# Tuning a minibinder against a Bacillota phosphoesterase

The starting design is an 84-residue minibinder that lays its first and third helices against the target, a phosphoesterase from Bacillota. All structures here are computed, as is the direction of every change in binding, and no experiment has checked them.

Target sequence: MRILVLSDTHGNMVETYLEKINSDGNFDMFIHCGDCCKDVPIISKTINVDKYINVNGNCDRGIEANDIEQVTIGNKKFLITHGHNFGVKRDLEELKRYAENQDIDVVLFGHTHKSYSKYENGILYFNPGSACLPTFGNYSYGILTIEDGKVFDEIIEW

Starting design: QSSPPSAKEIRIAYRRAMQYESEINSLLYMGKAGKYKETIKRLKALRKRVENDPTLVMENIRRVNLEMIDFLLSKNEAKLKAAQ

The two are predicted to dock like this:
Amino acid sequence: MRILVLSDTHGNMVETYLEKINSDGNFDMFIHCGDCCKDVPIISKTINVDKYINVNGNCDRGIEANDIEQVTIGNKKFLITHGHNFGVKRDLEELKRYAENQDIDVVLFGHTHKSYSKYENGILYFNPGSACLPTFGNYSYGILTIEDGKVFDEIIEW
Amino acid sequence: QSSPPSAKEIRIAYRRAMQYESEINSLLYMGKAGKYKETIKRLKALRKRVENDPTLVMENIRRVNLEMIDFLLSKNEAKLKAAQ
């Protein structure tokens, strides 16, 4: 199972960037870690991937999605959050405490606009970075592959 | 480091980057229309403009635009070869 992970698109997904994502092959689903929910249906249609999960970011308003999603994908328990409510721009300690108490295998987050991938205490913490015009860094997106009970992660940067 | 760019210089750099991204998107569509040779020519010219633009004072922005251009170059060059 191949999962595309996106975050922080802010209504500014460049079509050339989506073309790059499509060149990385067939995805079974994508996950959007927030900012902004309105981008998700457009991305789904453009990359032709109908199955998706998304969460609210700090720039989202209304009740378009939940702030946190916990789901099982390929026998792995995912915690999906934008991360703004966990103070992830400062450090990951609140997010780690929450995840360690919830029997989580993989934590997906956004908000920092910086890619991140690290195992800590048996939990993968993964941030795909920002997929919009960069203020401070690179465009990036993530790929997670779940195979034989294992999670493989990759961050693609521009 | 050396002197950081001013707020005005940063605003100019963002505006210019958005203009380049619009040009890149136009060339994406030209390539999709099968005009591979013309698209490659225009992408190479655009690449030189982005590479040498002194208003792109933030090097990460220049690099991202160059990488978009290089991606489209590679794609159109492969399609041109396949059509020969």
């Amino acid at each position: 199972m191949r999962i595309l992970v996106l975050s922080d698109t802010h209504g500014n997904m460049v079509e050339t960037y989506l073309e790059k994502i499509n060149s990385d092959g067939n995805f079974d689903m994508f996950i959007h870690c927030g900012d902004c929910c309105k981008d998700v249906p457009i991305i789904s249609k453009t990359i032709n991937v109908d199955k998706y999960i998304n969460v609210n970011g700090n720039c989202d308003r209304g009740i378009e999605a939940n702030d946190i999603e916990q789901v099982t994908i390929g026998n792995k328990k995912f915690l999906i959050t934008h991360g703004h409510n966990f103070g992830v721009k400062r450090d990951l300690e609140e997010l780690k405490r929450y995840a360690e108490n919830q029997d989580i295998d993989v934590v997906l987050f956004g908000h920092t606009h910086k890619s991140y991938s690290k195992y800590e205490n048996g939990i993968l913490y993964f941030n795909p970075g920002s997929a919009c015009l960069p203020t401070f860094g690179n465009y990036s997106y993530g790929i997670l592959t779940i195979e034989d009970g294992k999670v493989f992660d990759e961050i693609i940067e521009w | 480091q050396s002197s950081p760019p001013s707020a005005k210089e940063i605003r100019i750099a963002y505006r210019r980057a958005m203009q380049y991204e619009s040009e890149i998107n136009s060339l994406l569509y030209m390539g999709k229309a099968g005009k591979y040779k013309e698209t490659i020519k225009r992408l190479k010219a655009l690449r030189k403009r982005v590479e040498n633009d002194p208003t792109l004072v933030m090097e990460n922005i220049r690099r991202v635009n160059l990488e978009m251009i290089d991606f489209l170059l590679s794609k159109n060059e492969a399609k041109l070869k396949a059509a020969q």

On the binder's first helix, Asn25 and Tyr29 hydrogen-bond to the target's helical Thr16 and Glu15, respectively, and Lys32 forms a salt bridge with target Glu19. Binder Tyr14 rests on a target loop at Leu133 and Thr135. The binder's third helix meets that loop through Asn60 and Arg63, then runs over the target's strand residues Tyr139 and Trp158 to the target helix.

1. What happens when a mutant changes binder arginine 63 to methionine and lysine 75 to leucine? Predicted binding is reduced, and the starting design remains the current lead. Arg63 hydrogen-bonds to target Asn138, and Lys75 pairs with target Glu19, roles that nonpolar side chains cannot fill. Either loss could matter, but the mutant cannot be placed reliably on the target, so its contacts are unknown.

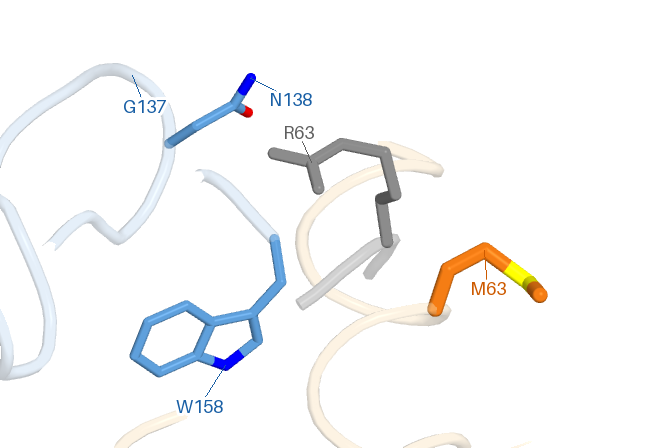
Arginine 63 to methionine near target Asn138, with the old side chain in gray, the new one in orange and target residues in blue. In every panel, a dashed line is a polar contact in that particular model; some don't hold up in repeat predictions, and the text doesn't count them.

2. How does the binder fare with valine 64 to phenylalanine and glutamate 67 to lysine? It comes out far ahead in the prediction and becomes the current lead. Val64 touches only target Tyr139, whereas Phe64 also reaches Tyr17 and Trp158. Lys67 lies against target Trp158, as the glutamate does. Filling this aromatic patch is a plausible explanation, although the two mutations are not tested apart.

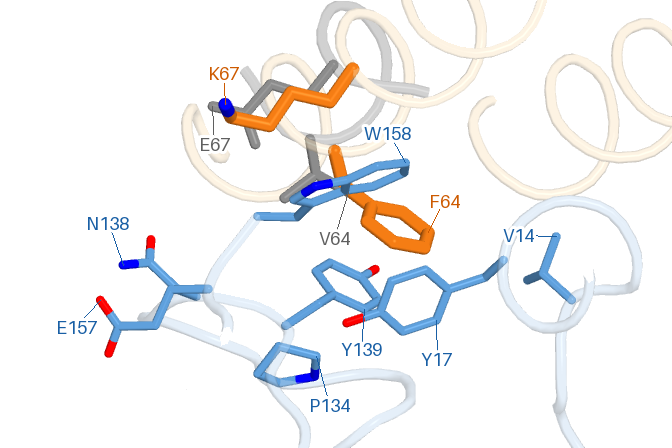
Valine 64 to phenylalanine and glutamate 67 to lysine, with target Tyr17, Tyr139 and Trp158.

3. What does tyrosine 29 to leucine do? It is predicted to diminish binding, so the tyrosine stays. Tyr29 both leans on target Glu15 and hydrogen-bonds to it, while Leu29 makes no lasting contact. Binder Asn25 now touches that glutamate, but this apparently does not replace the tyrosine's reach and hydroxyl group.

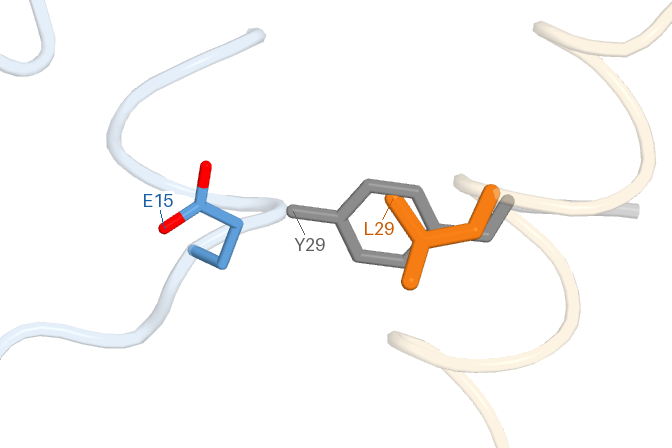
Tyrosine 29 to leucine beside target Glu15.

4. What follows from changing glutamate 21 to histidine and phenylalanine 71 to tryptophan? The result is a large predicted gain, and both mutations are carried forward. His21 keeps the contact with target Val14. Trp71 retains target Glu19, Lys20 and Trp158 and exchanges Ser23 for Thr16. Nearby, binder Ile61 gains target Tyr139, and binder Met68 gains target Tyr17. The broader ring may bridge helix and strand better, though removing the charge at position 21 could also contribute.

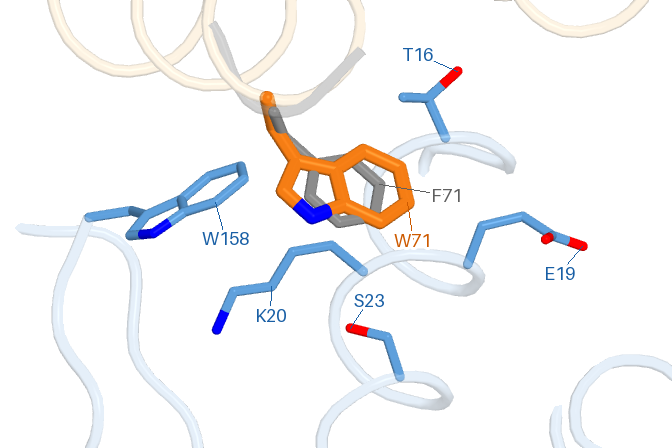
Phenylalanine 71 to tryptophan among target Thr16, Glu19, Lys20 and Trp158.

5. Where do leucine 28 to methionine and leucine 72 to proline leave the design? It falls far behind in the prediction, and neither mutation is kept. In the current lead, Leu28 touches target Glu19 and Leu72 touches target Thr16, but the mutant has no trustworthy bound arrangement. Proline lacks the backbone hydrogen that a helix needs, so distortion of the binder's third helix is a likely but unproven cause.

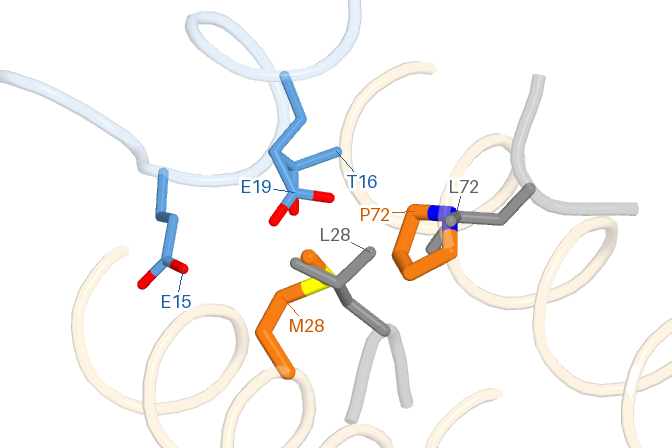
Leucine 28 to methionine and leucine 72 to proline, with target Glu15, Thr16 and Glu19.

6. What is the effect of lysine 32 to leucine with lysine 67 to phenylalanine? The mutant underperforms badly in silico and is dropped. Leu32 gives up the salt bridge to target Glu19 and finds no stable partner. Phe67 keeps target Trp158 and adds Lys20, but binder Phe64 loses its own contact with that tryptophan. The missing charge pair, competition between the rings, or both may be responsible.

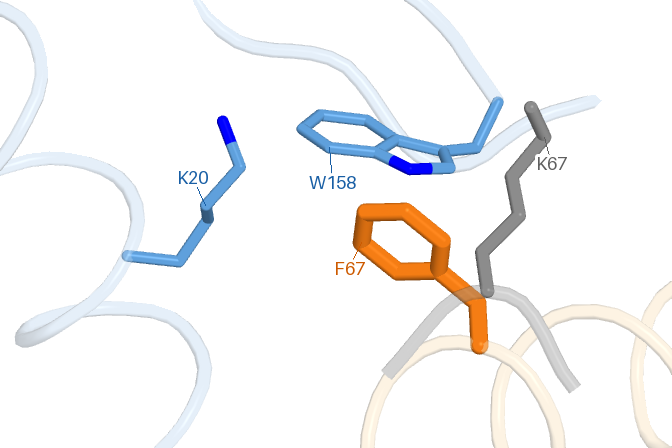
Lysine 67 to phenylalanine next to target Lys20 and Trp158.

7. How about asparagine 60 to methionine with leucine 72 to tryptophan? Predicted binding is sharply reduced, and the current lead stands. Met60 spreads over target Pro134, Phe136 and Gly137 but loses the asparagine's hydrogen bond to the Gly137 backbone. Trp72, despite its size, only grazes target Thr16, the leucine's partner. Wider nonpolar contact seems a poor trade for the bond, though the tryptophan may share the blame.

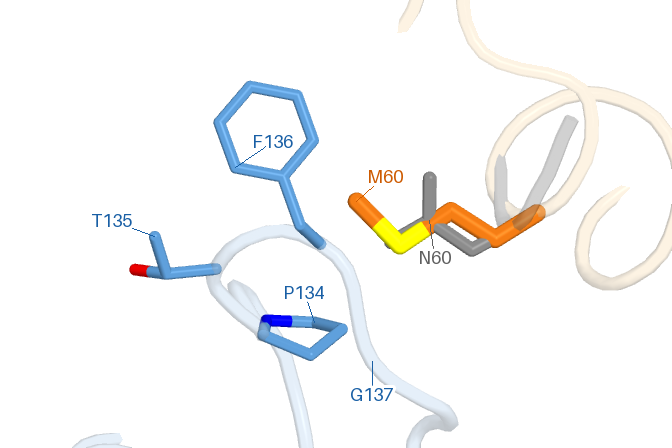
Asparagine 60 to methionine at the target loop from Pro134 to Gly137.

8. What comes of tyrosine 14 to arginine and leucine 28 to glycine? This is a predicted loss, so both are discarded. Arg14 preserves the contact with target Leu133 and adds hydrogen bonds to its backbone and to target Thr135. Gly28, however, has no side chain to meet target Glu19, and binder Ile61 leaves target Tyr139. Glycine also tends to loosen helices, which could mask any benefit from the arginine.

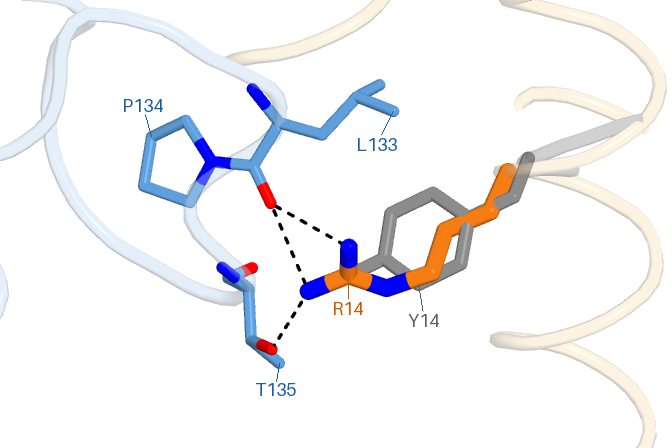
Tyrosine 14 to arginine alongside target Leu133, Pro134 and Thr135.

9. How does phenylalanine 64 to methionine compare with the current lead? It is predicted to diminish binding greatly, and Phe64 remains. The methionine still meets target Tyr139 but turns toward Leu133 and Asn138, abandoning Tyr17 and Trp158. Binder Met68 loses target Tyr17 too. This single mutation suggests that a flexible chain cannot span the aromatic patch as the phenyl ring does.

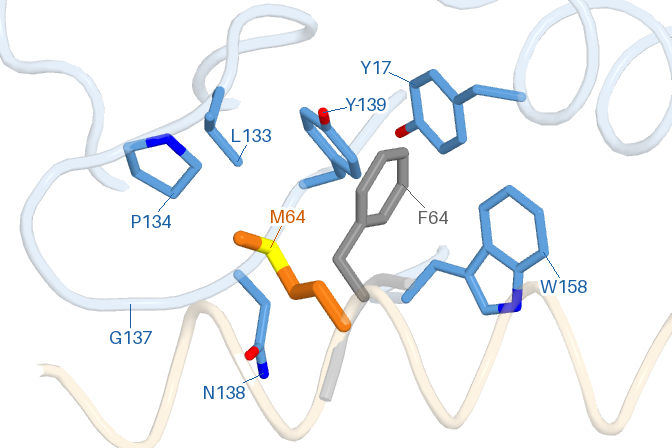
Phenylalanine 64 to methionine, with target Tyr17, Leu133, Asn138, Tyr139 and Trp158.

10. What does the prediction make of methionine 68 to leucine? The mutant outperforms in silico and takes over as the current lead. Leu68 holds target Thr16, Tyr17 and Trp158 while releasing Val14. Elsewhere, binder His21 gains target Leu133, and binder Leu28 gains target Thr16. The shorter, less flexible leucine may let the binder settle more snugly, even though its own reach is smaller.

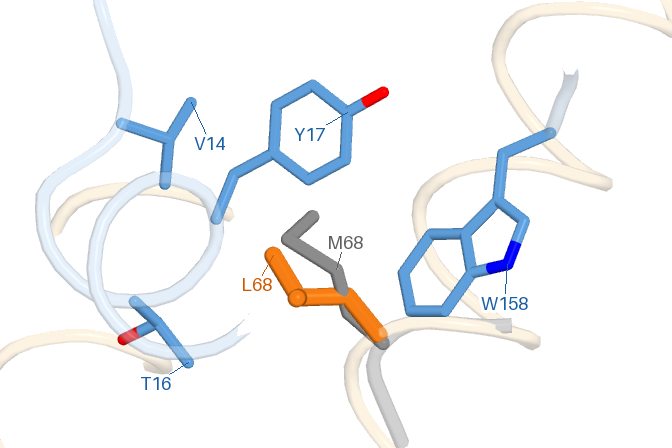
Methionine 68 to leucine facing target Val14, Thr16, Tyr17 and Trp158.

11. What if a mutant combines tyrosine 29 to phenylalanine with leucine 72 to tyrosine? It comes out behind in the prediction and is set aside. Without the hydroxyl, Phe29 neither bonds to target Glu15 nor stays against it. Tyr72 loses the leucine's faint contact with target Thr16. Together with the earlier leucine at position 29, this points to the hydrogen bond as important, although Tyr72 may add a cost.

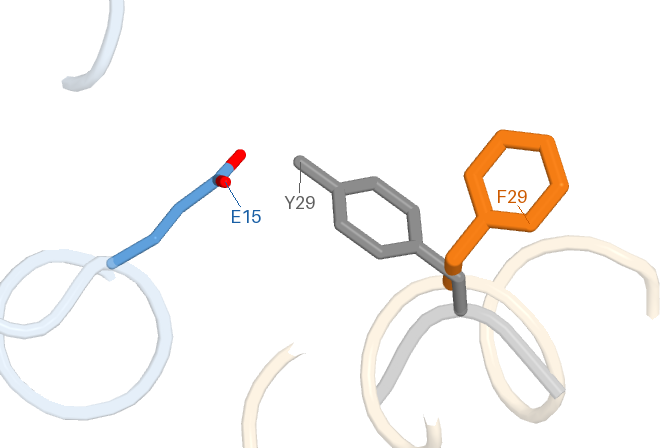
Tyrosine 29 to phenylalanine near target Glu15.

12. How do histidine 21 to tryptophan and asparagine 60 to leucine perform? They bring a large predicted loss and are not retained. In the current lead, Asn60 hydrogen-bonds to the target backbone at Pro134 and Gly137, whereas Leu60 merely rests against target Pro134 and Tyr139. Trp21 keeps target Val14 but loses Leu133, and binder Tyr14 loses its bonds to target Leu133 and Thr135. Both helices appear to lose some of their grip on the loop.

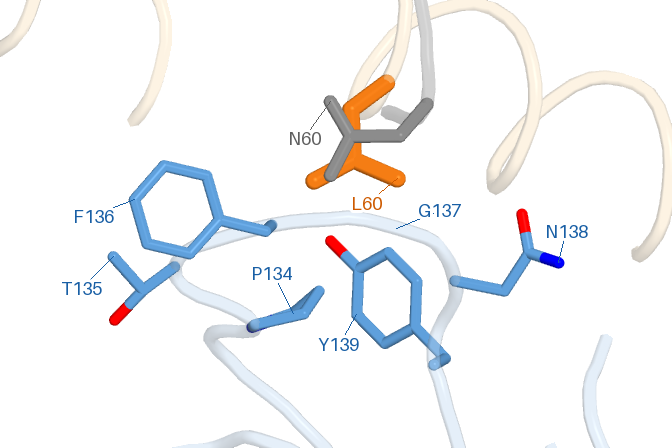
Asparagine 60 to leucine by target Pro134, Gly137 and Tyr139.

13. What difference does phenylalanine 64 to tyrosine make? Predicted binding is reduced, so the phenylalanine is kept. Tyr64 still touches target Tyr17, Tyr139 and Trp158, and adds Val14. Yet binder Leu28 parts from target Thr16, and binder Ile61 from target Tyr139. The hydroxyl may be awkward to bury without a bonding partner, or it may nudge the helices out of place.

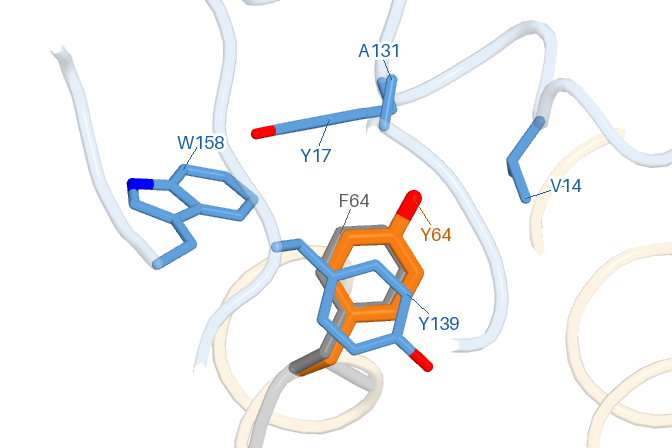
Phenylalanine 64 to tyrosine amid target Val14, Tyr17, Tyr139 and Trp158.

14. What results from asparagine 60 to arginine with leucine 68 to methionine? The mutant trails the current lead by a wide margin in the prediction and goes no further. Arg60 only brushes target Pro134, Gly137 and Tyr139, without the asparagine's backbone bonds, and binder Tyr14 lets go of the loop. Met68 regains target Val14 but reverses an earlier predicted gain. That gain is smaller than this loss, so the arginine probably contributes too.

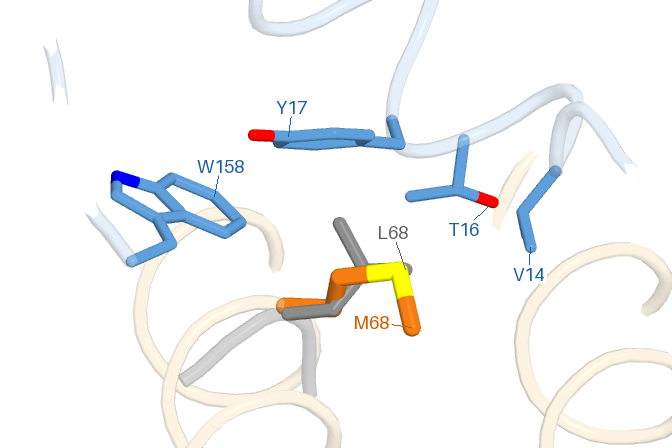
Leucine 68 to methionine opposite target Val14, Thr16, Tyr17 and Trp158.

15. How does the design respond to tryptophan 71 to methionine? Predicted binding drops steeply, and Trp71 stays. Met71 still reaches target Thr16 and Lys20 but loses Glu19 and Trp158, while binder Asn25 slips off target Glu15. With no second mutation involved, this supports the idea that a broad ring is valuable for covering the target's helix and strand together.

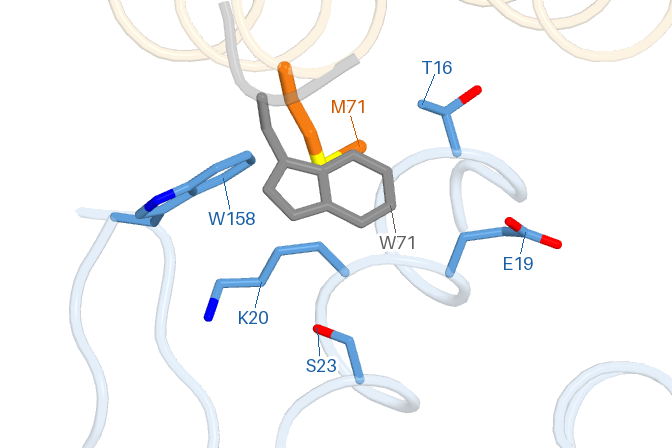
Tryptophan 71 to methionine, with target Thr16, Glu19, Lys20 and Trp158.

16. What do lysine 32 to asparagine and phenylalanine 64 to tryptophan do together? They underperform heavily in silico, leaving the current lead in place. The short, neutral Asn32 cannot form the salt bridge to target Glu19. Trp64 keeps the phenylalanine's aromatic partners and adds target Val14, but binder Ile61 loses target Tyr139, and binder Asn25 loses target Glu15. Lost charge and excess bulk are both plausible causes.

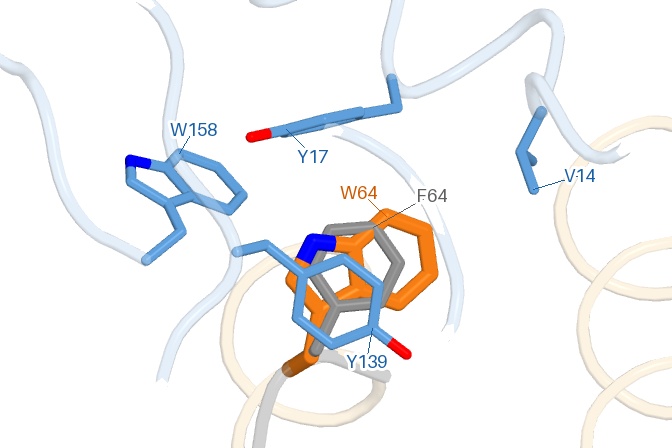
Phenylalanine 64 to tryptophan among target Val14, Tyr17, Tyr139 and Trp158.

The best design overall is mutant 10, which comes out far ahead of the start in the prediction and has a confidently modelled interface. It carries glutamate 21 to histidine, valine 64 to phenylalanine, glutamate 67 to lysine, methionine 68 to leucine and phenylalanine 71 to tryptophan.

Final design: QSSPPSAKEIRIAYRRAMQYHSEINSLLYMGKAGKYKETIKRLKALRKRVENDPTLVMENIRRFNLKLIDWLLSKNEAKLKAAQ

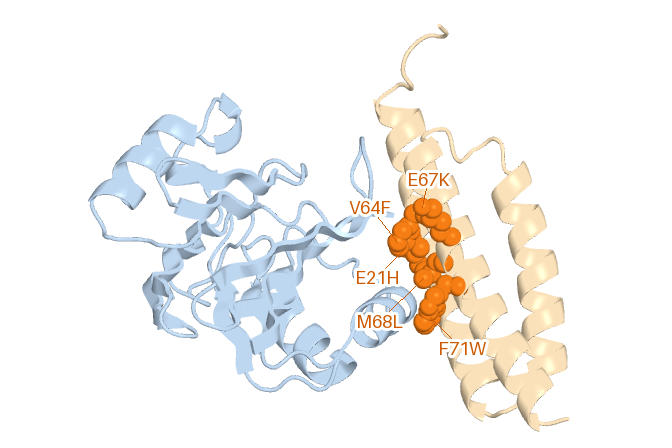
The final complex, with the target in pale blue, the binder in pale orange and side chains that differ from the start as orange spheres.

For this target, the predictions favor a closely fitted hydrophobic ridge on the binder's third helix. Phe64 spans target Tyr17, Tyr139 and Trp158, a compact Leu68 sits beside it, and a broad Trp71 links the target's helix to its Trp158. Shape seems to matter, since methionine is less favored at each of these positions, and even an added hydroxyl at position 64 carries a predicted cost.

Around that ridge, the predictions favor specific polar partners: binder Asn60 for the target's loop backbone, Tyr29 for target Glu15, and a positive Lys32 for target Glu19. Binder Tyr14, His21 and Arg63 also hold the loop. Apart from Tyr29, the evidence for these residues comes from paired mutations and is less certain. The changes to avoid are those that remove these polar links, crowd position 64, or put proline or glycine into a contacting helix. Touching more of the target is not enough for a predicted gain when neighboring contacts give way.